Designing a minibinder against trans-aconitate 2-methyltransferase

The starting design is a 63-residue minibinder that lays its third strand alongside a strand of the target, an actinomycete trans-aconitate 2-methyltransferase, and rests its helix on the neighboring sheet.

Target sequence: MPGHLDLLPALVARVRPGGVLALTVPGNFGEPSHTLRREIAGQPRYAAHLEGIASPSSHDPGDYLRVLTGAGCVVDAWETTYLHVLDPDGEDTDPVFTWVSATGARPTLQALPEGLREDFAAEFRATLREAYPRTGAGVVLPFRRVFAVARRAQDEGERIP

Starting binder sequence: LSRRRPARLVDEETRTTPDGATLYTFTFDDGVEVLAVIPNGEDADPDAALDDLMALVDEYMAQ

Modelled complex:
Amino acid sequence: MPGHLDLLPALVARVRPGGVLALTVPGNFGEPSHTLRREIAGQPRYAAHLEGIASPSSHDPGDYLRVLTGAGCVVDAWETTYLHVLDPDGEDTDPVFTWVSATGARPTLQALPEGLREDFAAEFRATLREAYPRTGAGVVLPFRRVFAVARRAQDEGERIP
Amino acid sequence: LSRRRPARLVDEETRTTPDGATLYTFTFDDGVEVLAVIPNGEDADPDAALDDLMALVDEYMAQ
């Protein structure tokens, strides 16, 4: 289901004719940092504790373009992937785990009882190290964001200054 | 590079989306609406993300 896409036509209607609606959203949910978490979280012993944990998503630039154009806007939509270089000094064995445990993995870790949390974290650290190996610059974590800027059409007969 | 335009915030709204993210909507007096979706704590610095978006809006509006 499109989630927040359904809200966009109503938000466009709040913008004055000739005005602008802009958005940004993280779009990194296909990264191993998310897919490995979900894969591990799906194991029966973990999944029993994780019911009700929200799993937000984003859409592709083309989806935002389609919806906003359909709402009467002229749209620019794009994405940028930022490359975060983690732990360049080599002080952290698991810098991707450190990053995600404070962000997207935090709800999962907090929902697990202590012993299961330790087991989950150990498995997750191991798989993240394989997926995100250390390079000469550090550990690279890609972070995709999706953007759109939409100008609402002028109403018929309104003079454009 | 980009410059902030002199626009005044006139409304701010927060709601939870059906998929559990937090939606922030900021309305400015020049007719700009800014939408930021912060899905379940994924952004380590959501204020920085909003600043980046506002810089892009300023660049777009200058065209």
């Amino acid at each position: 289901m499109p989630g927040h896409l359904d809200l966009l036509p109503a938000l466009v209607a709040r913008v004055r004719p000739g005005g602008v609606l802009a958005l940004t959203v993280p779009g990194n949910f296909g990264e191993p940092s998310h897919t490995l978490r979900r894969e591990i979280a799906g194991q029966p012993r973990y999944a029993a504790h994780l019911e009700g944990i929200a799993s937000p998503s984003s859409h592709d630039p083309g989806d935002y373009l389609r919806v906003l154009t359909g709402a009467g806007c002229v749209v620019d939509a794009w994405e940028t992937t930022y490359l975060h270089v983690l732990d360049p000094d080599g002080e952290d064995t698991d810098p991707v785990f450190t990053w995600v445990s404070a962000t997207g993995a935090r709800p999962t870790l907090q929902a697990l009882p202590e012993g299961l949390r330790e087991d989950f974290a150990a498995e997750f650290r191991a798989t993240l190290r394989e997926a995100y190996p250390r390079t000469g610059a550090g550990v690279v974590l890609p972070f995709r964001r999706v953007f759109a800027v939409a100008r609402r059409a002028q109403d018929e007969g309104e003079r454009i200054p | 590079l980009s410059r902030r335009r002199p626009a005044r915030l006139v409304d701010e709204e927060t709601r939870t989306t059906p998929d559990g993210a937090t939606l922030y909507t900021f309305t400015f007096d020049d007719g700009v609406e800014v939408l930021a979706v912060i899905p379940n704590g994924e952004d380590a610095d959501p204020d920085a993300a909003l600043d980046d978006l506002m810089a892009l809006v300023d660049e777009y509006m200058a065209q």

All structures and binding effects described here are predicted by computation, and none has been measured.

The binder's Leu35 pairs its backbone with the target's Ala22. From the binder's helix, Leu53, Leu56, Tyr60 and Met61 cover a largely nonpolar surface that includes the target's Val20, Ala22, Trp78 and Val149. In a binder loop, Glu42 hydrogen-bonds to the target's Asn28 and His34, while Asp43 forms a salt bridge with the target's Arg145. Each variant is made from the best design so far, called the reference, and substitutions always refer to the binder.

What does Thr16Arg do in the binder's first strand? It scores below the starting design. Thr16 has no lasting contact with the target, and with arginine there the binder finds no reliable placement. The contacts do not explain why, and the substitution is dropped.

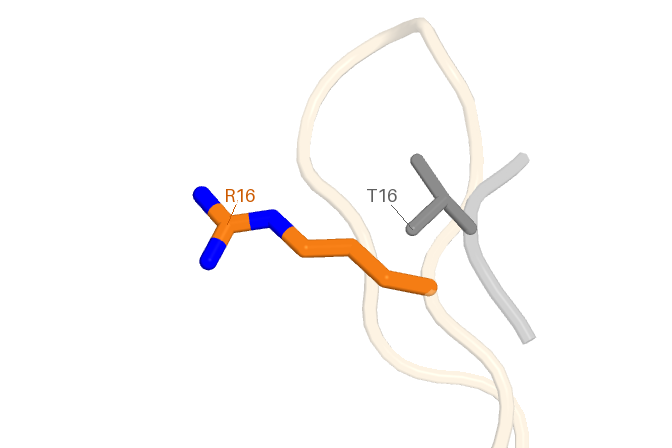
Thr16Arg, with the variant laid onto the earlier pose, has no target residue near enough to draw; close-ups show old side chains in gray, new ones in orange and target residues in blue. Dashes in these pictures mark polar contacts in a single prediction; the text counts only contacts that most of the models share.

How does Tyr60Glu fare in the helix? It brings a predicted loss. Tyr60 lies against the target's Val149, whereas the glutamate variant has no dependable pose. A negative charge probably suits neither this nonpolar patch nor the target's nearby Asp76, so tyrosine stays.

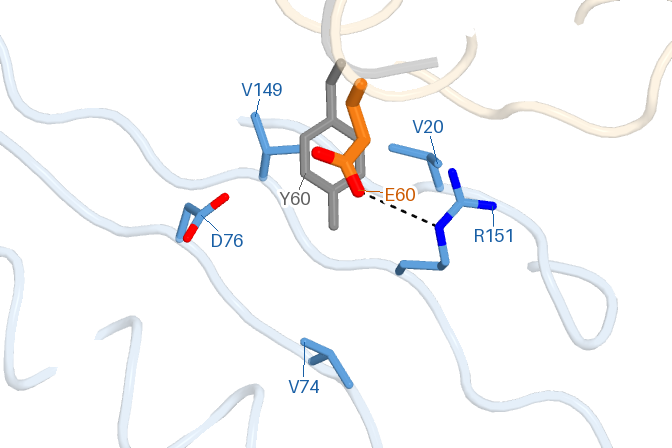
Tyr60Glu is shown with the target's Val20, Val74, Asp76, Val149 and Arg151.

What about Leu56Val, one helical turn earlier? The predicted gain is large. Leu56 rests on the target's Trp78, and valine reaches both Trp78 and Val149. The pose shifts, bringing the binder's Val37 against the target's Pro26 and into a backbone hydrogen bond with Arg145. The shorter side chain may let the helix settle more snugly on the sheet. This variant becomes the reference.

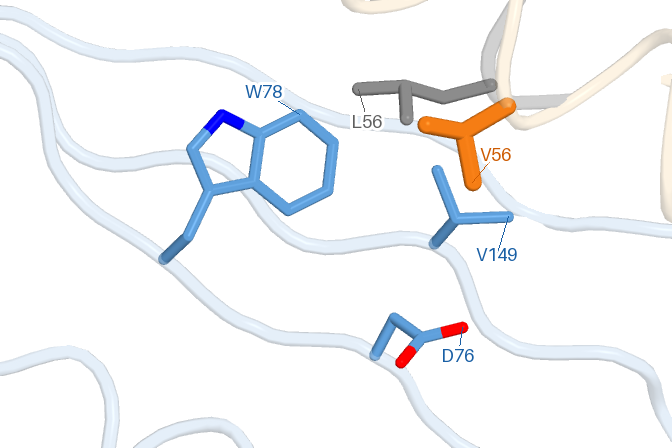
Leu56Val is shown with the target's Asp76, Trp78 and Val149, the old binder laid onto the new pose.

What follows from Met61Pro, near the end of the helix? It scores far below the reference. Methionine covers the target's Val20, but proline makes no sustained contact, and the binder's Tyr60 loses touches with the target's Asp76 and Arg151. Proline lacks the backbone NH a helix needs, so it probably disturbs this last turn.

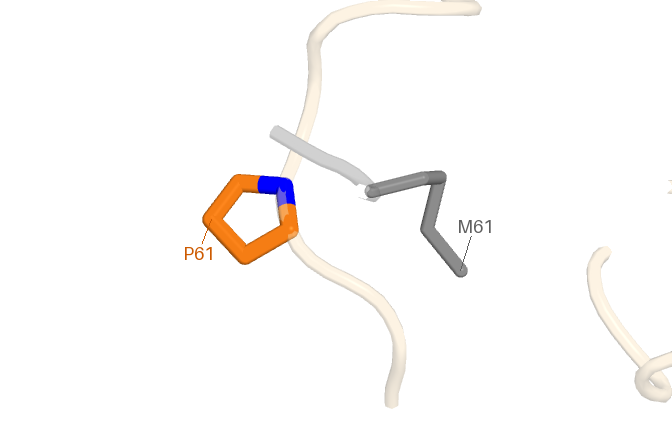
Met61Pro is shown with the old binder laid onto the new pose and no target residue near enough to draw.

How do Leu35Phe + Glu42Asp perform together? The pair is predicted to be very harmful. Leu35 contacts the target's Pro2 and Leu11 and pairs with the backbone of Ala22 and Thr24. Phenylalanine lies against Arg14 and Leu21 instead and loses the Thr24 pairing. Binder residue 42 only grazes the target in this pose, as either acid. The bulky ring may pry the strands apart, though neither substitution is tested alone.

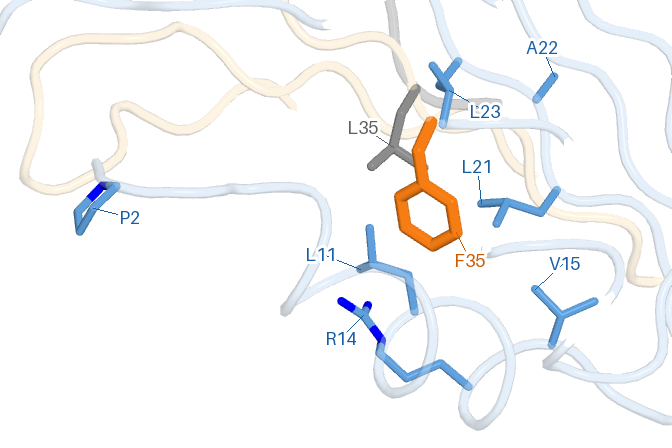
Leu35Phe is shown with the target's Pro2, Leu11, Arg14, Val15, Leu21, Ala22 and Leu23.

What is the effect of Glu33Pro in the third strand? The result is a predicted loss. Glu33 touches the target's Val15 and makes backbone hydrogen bonds with Val20 and Ala22. Proline leans on Val20 without those bonds, and the pose moves. Its ring removes a backbone donor, which likely interrupts the strand pairing.

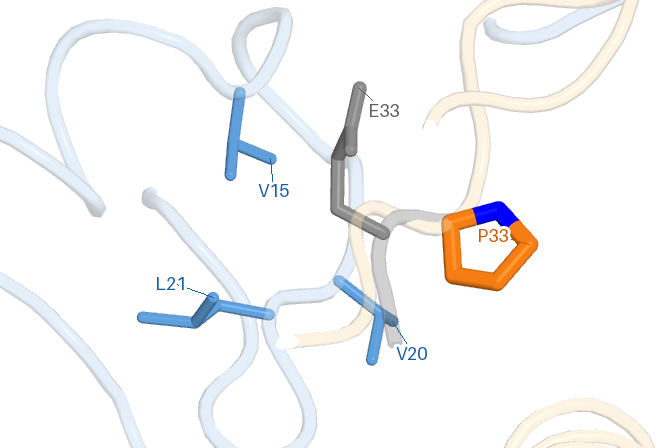
Glu33Pro is shown with the target's Val15, Val20 and Leu21.

Where does Leu23Phe, in the second strand, leave the design? It scores well below the reference. Leucine touches the target's Pro2, while phenylalanine meets Leu7 and Leu11. The binder shifts, and its Val37 loses the target's Pro26 and Arg145. The ring seems to find new nonpolar partners at the expense of a better overall fit.

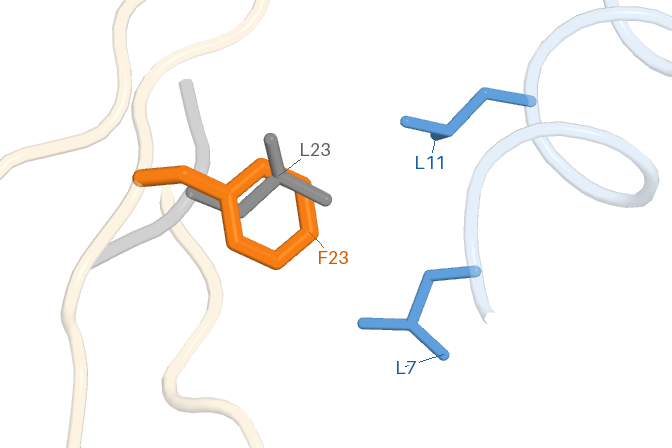
Leu23Phe is shown with the target's Leu7 and Leu11, the old binder laid onto the new pose.

What comes of Asp29Pro + Ile38Met? They give a large predicted loss. Binder loop residue 29 skims the target's Arg16 before and after. In the third strand, Ile38 only brushes the target's Arg145, whereas methionine settles on Pro26. The pose changes, and backbone bonds from the binder's Gly31 and Glu33 to the target's Val20 and Ala22 disappear. That lost pairing may be the cost, but it cannot be assigned to either substitution.

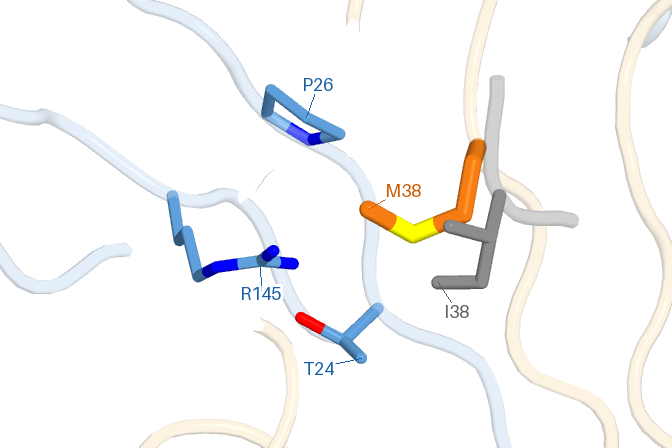
Ile38Met is shown with the target's Thr24, Pro26 and Arg145, the old binder laid onto the new pose.

How does Pro39Glu + Tyr60Lys compare? The combination is predicted to be helpful. Pro39 sits against the target's Pro26 and Phe143. Glutamate, which has a backbone NH, pairs with Thr24, touches Val25 and makes a backbone hydrogen bond to Arg145. Tyr60 hydrogen-bonds to the target's Asp76, while lysine forms a salt bridge with it and lies along Val74, Val75 and Val149.

The pose shifts, and the binder's Leu35 now pairs with the target's Val20. Extended strand pairing and complementary charge are both plausible contributors, and this variant cannot separate them. Both substitutions join Val56 in the new reference.

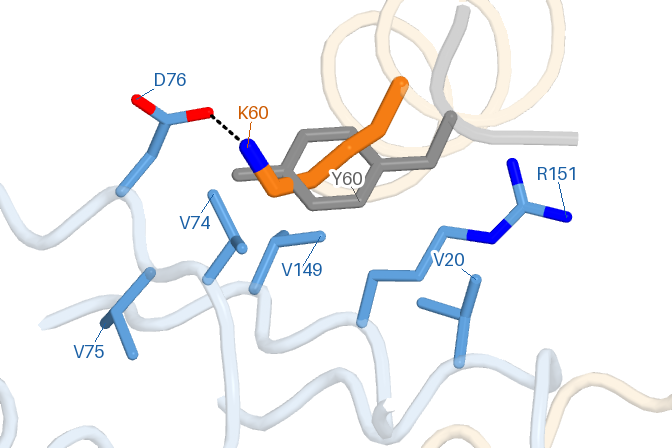
Tyr60Lys is shown with the target's Val20, Val74, Val75, Asp76, Val149 and Arg151.

What happens with Asp43Phe + Val57Ile? This variant scores far below the reference. Phenylalanine spreads over the target's Val25, Pro26, Phe143 and Arg145 but gives up the aspartate's salt bridge to Arg145. In the helix, isoleucine meets the target's Ala22 in place of Val20 and Val149. The binder moves, and its Leu35 no longer pairs with the target's Val20. Lost charge pairing, added bulk or both could be responsible.

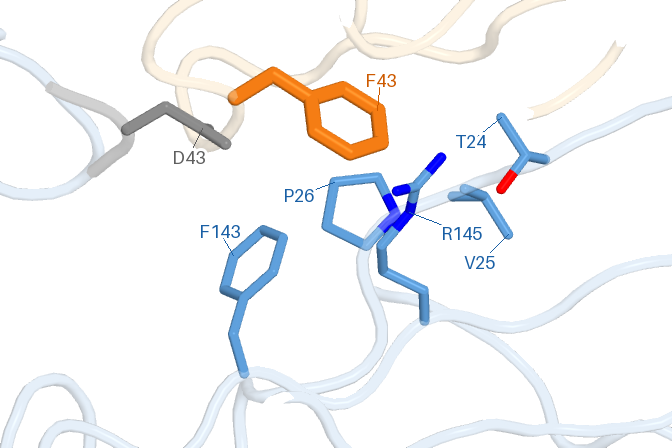
Asp43Phe is shown with the target's Thr24, Val25, Pro26, Phe143 and Arg145, the old binder laid onto the new pose.

And Glu33Thr + Gly41Ala? The predicted loss is large. Threonine keeps the backbone pairing with the target's Val20 but trades the salt bridge to Arg16 for a hydrogen bond to its backbone. Alanine presses on the target's Pro26, which glycine only brushes, and the binder's Glu42 loses hydrogen bonds to the target's Asn28 and Thr103. The added methyl group may displace the loop, though the two effects are not separated.

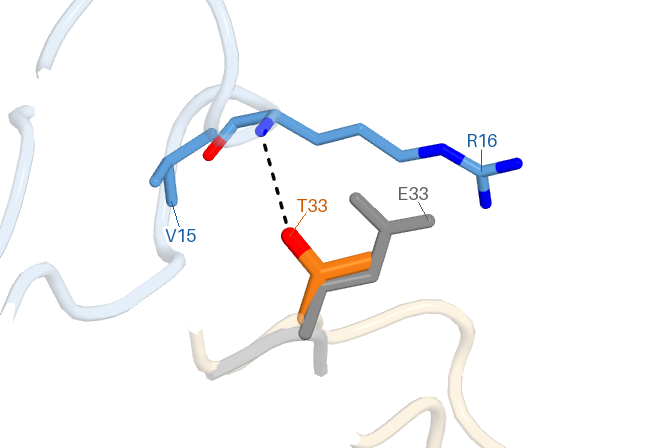
Glu33Thr is shown with the target's Val15 and Arg16.

What does Asp52Val do in the helix? It is predicted to be strongly harmful. Aspartate hydrogen-bonds to the target's Tyr82, which valine cannot do and hardly reaches. The pose slips, and the binder's Glu39 loses its backbone bonds to the target's Thr24 and Arg145. This single substitution suggests that the polar link to Tyr82 helps position the whole binder.

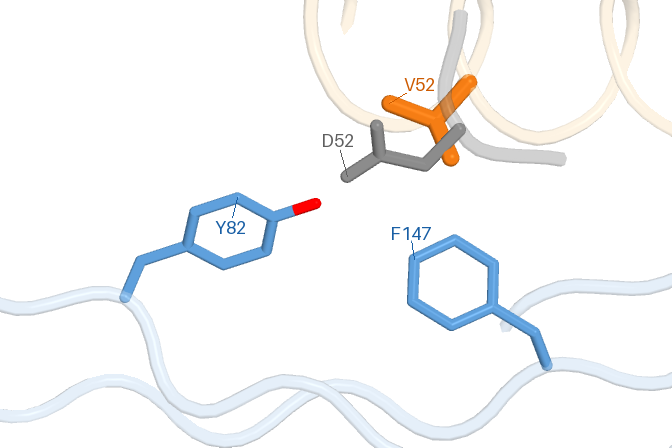
Asp52Val is shown with the target's Tyr82 and Phe147.

How does Glu33Ile fare? It is predicted to be harmless, scoring about level with the reference, which stays. Isoleucine gives up the salt bridge to the target's Arg16 and the backbone bond to Val20. In the shifted pose, the binder's Glu13 forms a salt bridge with the target's Arg14, and the binder's Thr17 meets the target's His4 and Leu7. These contacts may compensate, so the Arg16 salt bridge appears dispensable.

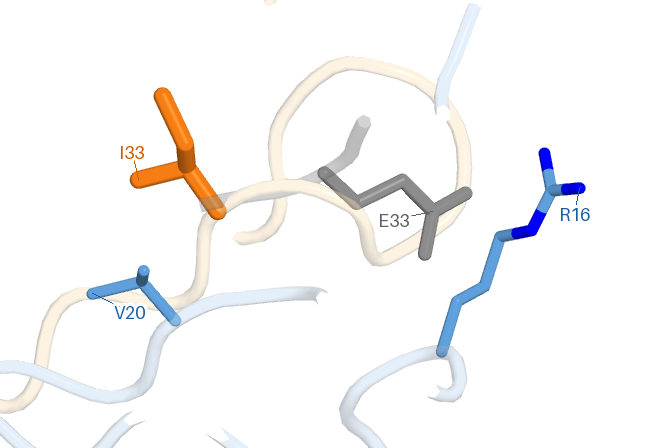
Glu33Ile is shown with the target's Arg16 and Val20.

What results from Glu33Lys + Val56Leu? Together they score far below the reference. Lysine loses the salt bridge to the target's Arg16, though its backbone pairs with Val20 and Ala22. Leucine touches the same target residues as valine, Asp76, Trp78 and Val149, but the pose shifts. The loss fits the earlier preference for valine at 56, and a positive charge near the target's Arg14 and Arg16 may add to it.

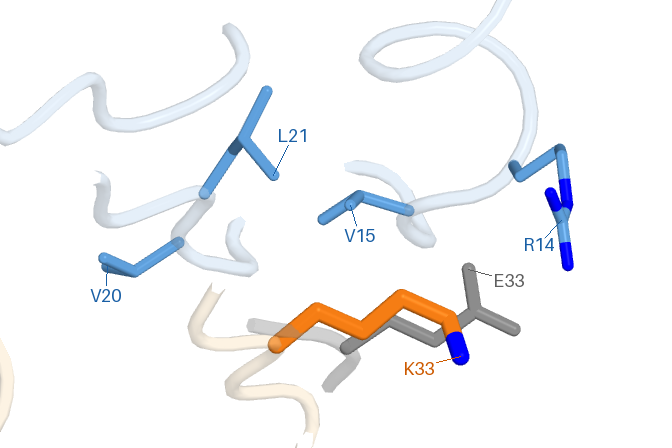
Glu33Lys is shown with the target's Arg14, Val15, Val20 and Leu21, the old binder laid onto the new pose.

What about Leu35Asp + Ala48Val? They bring a steep predicted loss. Aspartate preserves the backbone pairing with the target's Val20 and Ala22, but touches Val15 in place of leucine's partners, Arg14 and Leu21. In the helix, valine makes firmer contact with the target's Tyr82 than alanine does. Putting a charge among nonpolar side chains at 35 is a likely cause, although Val48 could contribute.

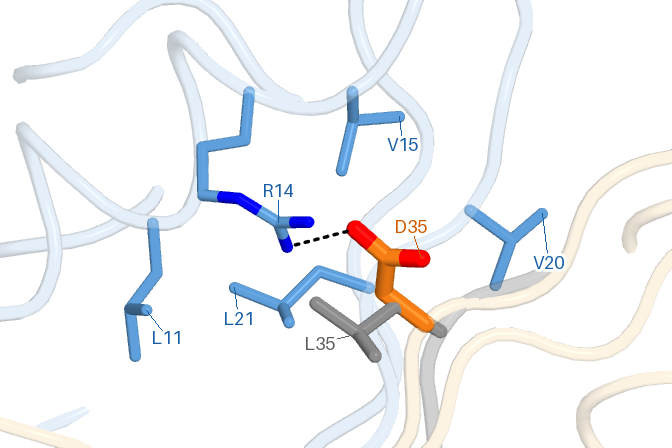
Leu35Asp is shown with the target's Leu11, Arg14, Val15, Val20 and Leu21.

How do Val34Ile + Asn40Met perform? The pair is predicted to be very harmful. Isoleucine loosens valine's contact with the target's Val20. Asn40 only grazes the target's Pro26 and Arg145, while methionine makes a backbone hydrogen bond to Arg145. The binder's Glu42 again loses its bonds to the target's Asn28 and Thr103, which may matter more than the bond gained. Neither substitution is isolated.

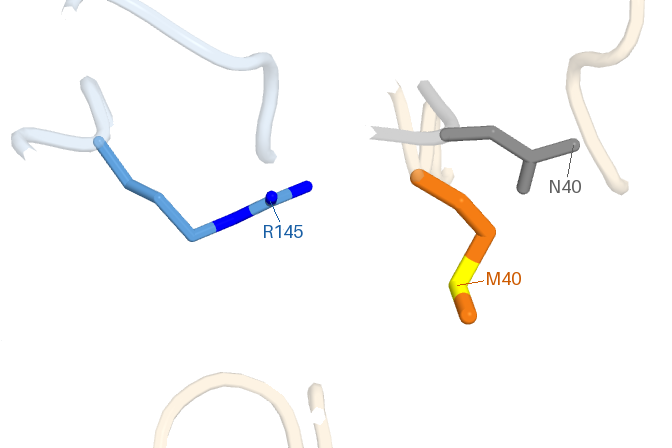
Asn40Met is shown with the target's Arg145.

What is the effect of Val32Ile + Lys60Phe? The prediction is essentially unchanged, and the reference stays. Binder residue 32 has only glancing contact with the target's Gly18 and Arg151 either way. Phenylalanine loses the salt bridge to the target's Asp76 but covers Val74, Val75, Asp76, Val149 and Arg151, keeping the backbone bond to Arg151. Broad contact from the ring may make up for the lost charge pair.

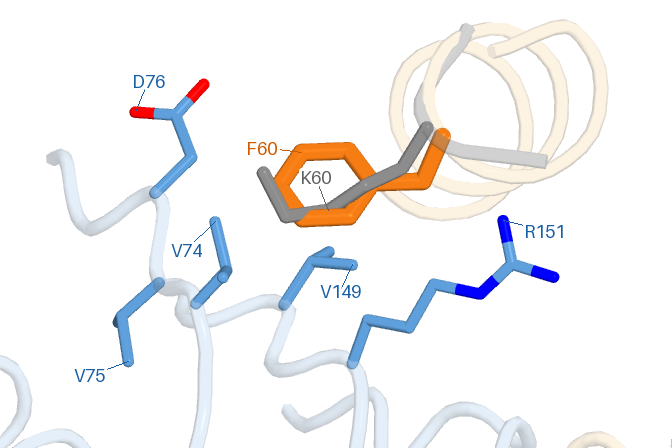
Lys60Phe is shown with the target's Val74, Val75, Asp76, Val149 and Arg151.

The best design overall carries Pro39Glu + Leu56Val + Tyr60Lys. It scores far above the starting design, and its interface is predicted with confidence.

Final binder sequence: LSRRRPARLVDEETRTTPDGATLYTFTFDDGVEVLAVIENGEDADPDAALDDLMAVVDEKMAQ

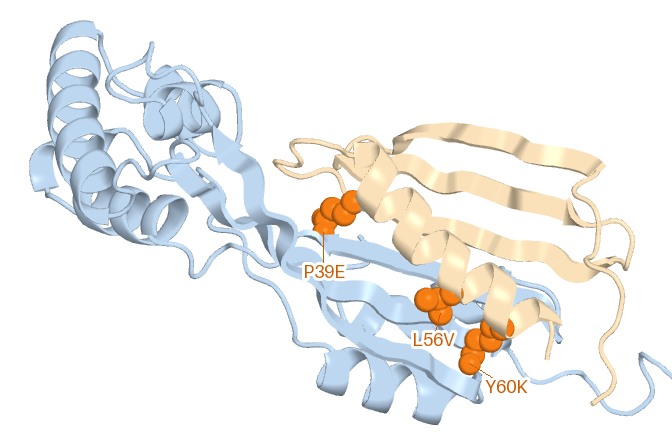
The final complex is shown with the target in pale blue, the binder in pale orange and the side chains that differ from the start as orange spheres.

The predictions favor a binder whose residues 33 to 39 pair with the backbone of the target's Val20, Ala22 and Thr24, with no proline in that stretch and a moderately sized nonpolar leucine at 35. On the binder's helix, they favor Leu53, a compact Val56 and Val57 over the target's nonpolar sheet around Trp78, Phe147 and Val149. Binder position 60 accepts lysine or an aromatic ring beside the target's Asp76 and Val149, while glutamate is disfavored.

The favored polar anchors are the binder's Asp52 to the target's Tyr82 and, less directly tested, Asp43 to the target's Arg145 and Glu42 to the target's Asn28, His34 and Thr103. Binder position 33 takes glutamate or isoleucine about equally. The predictions argue against proline at 61, arginine at 16, phenylalanine at 23, and added bulk that wins a local contact while disturbing the strand pairing or these anchors.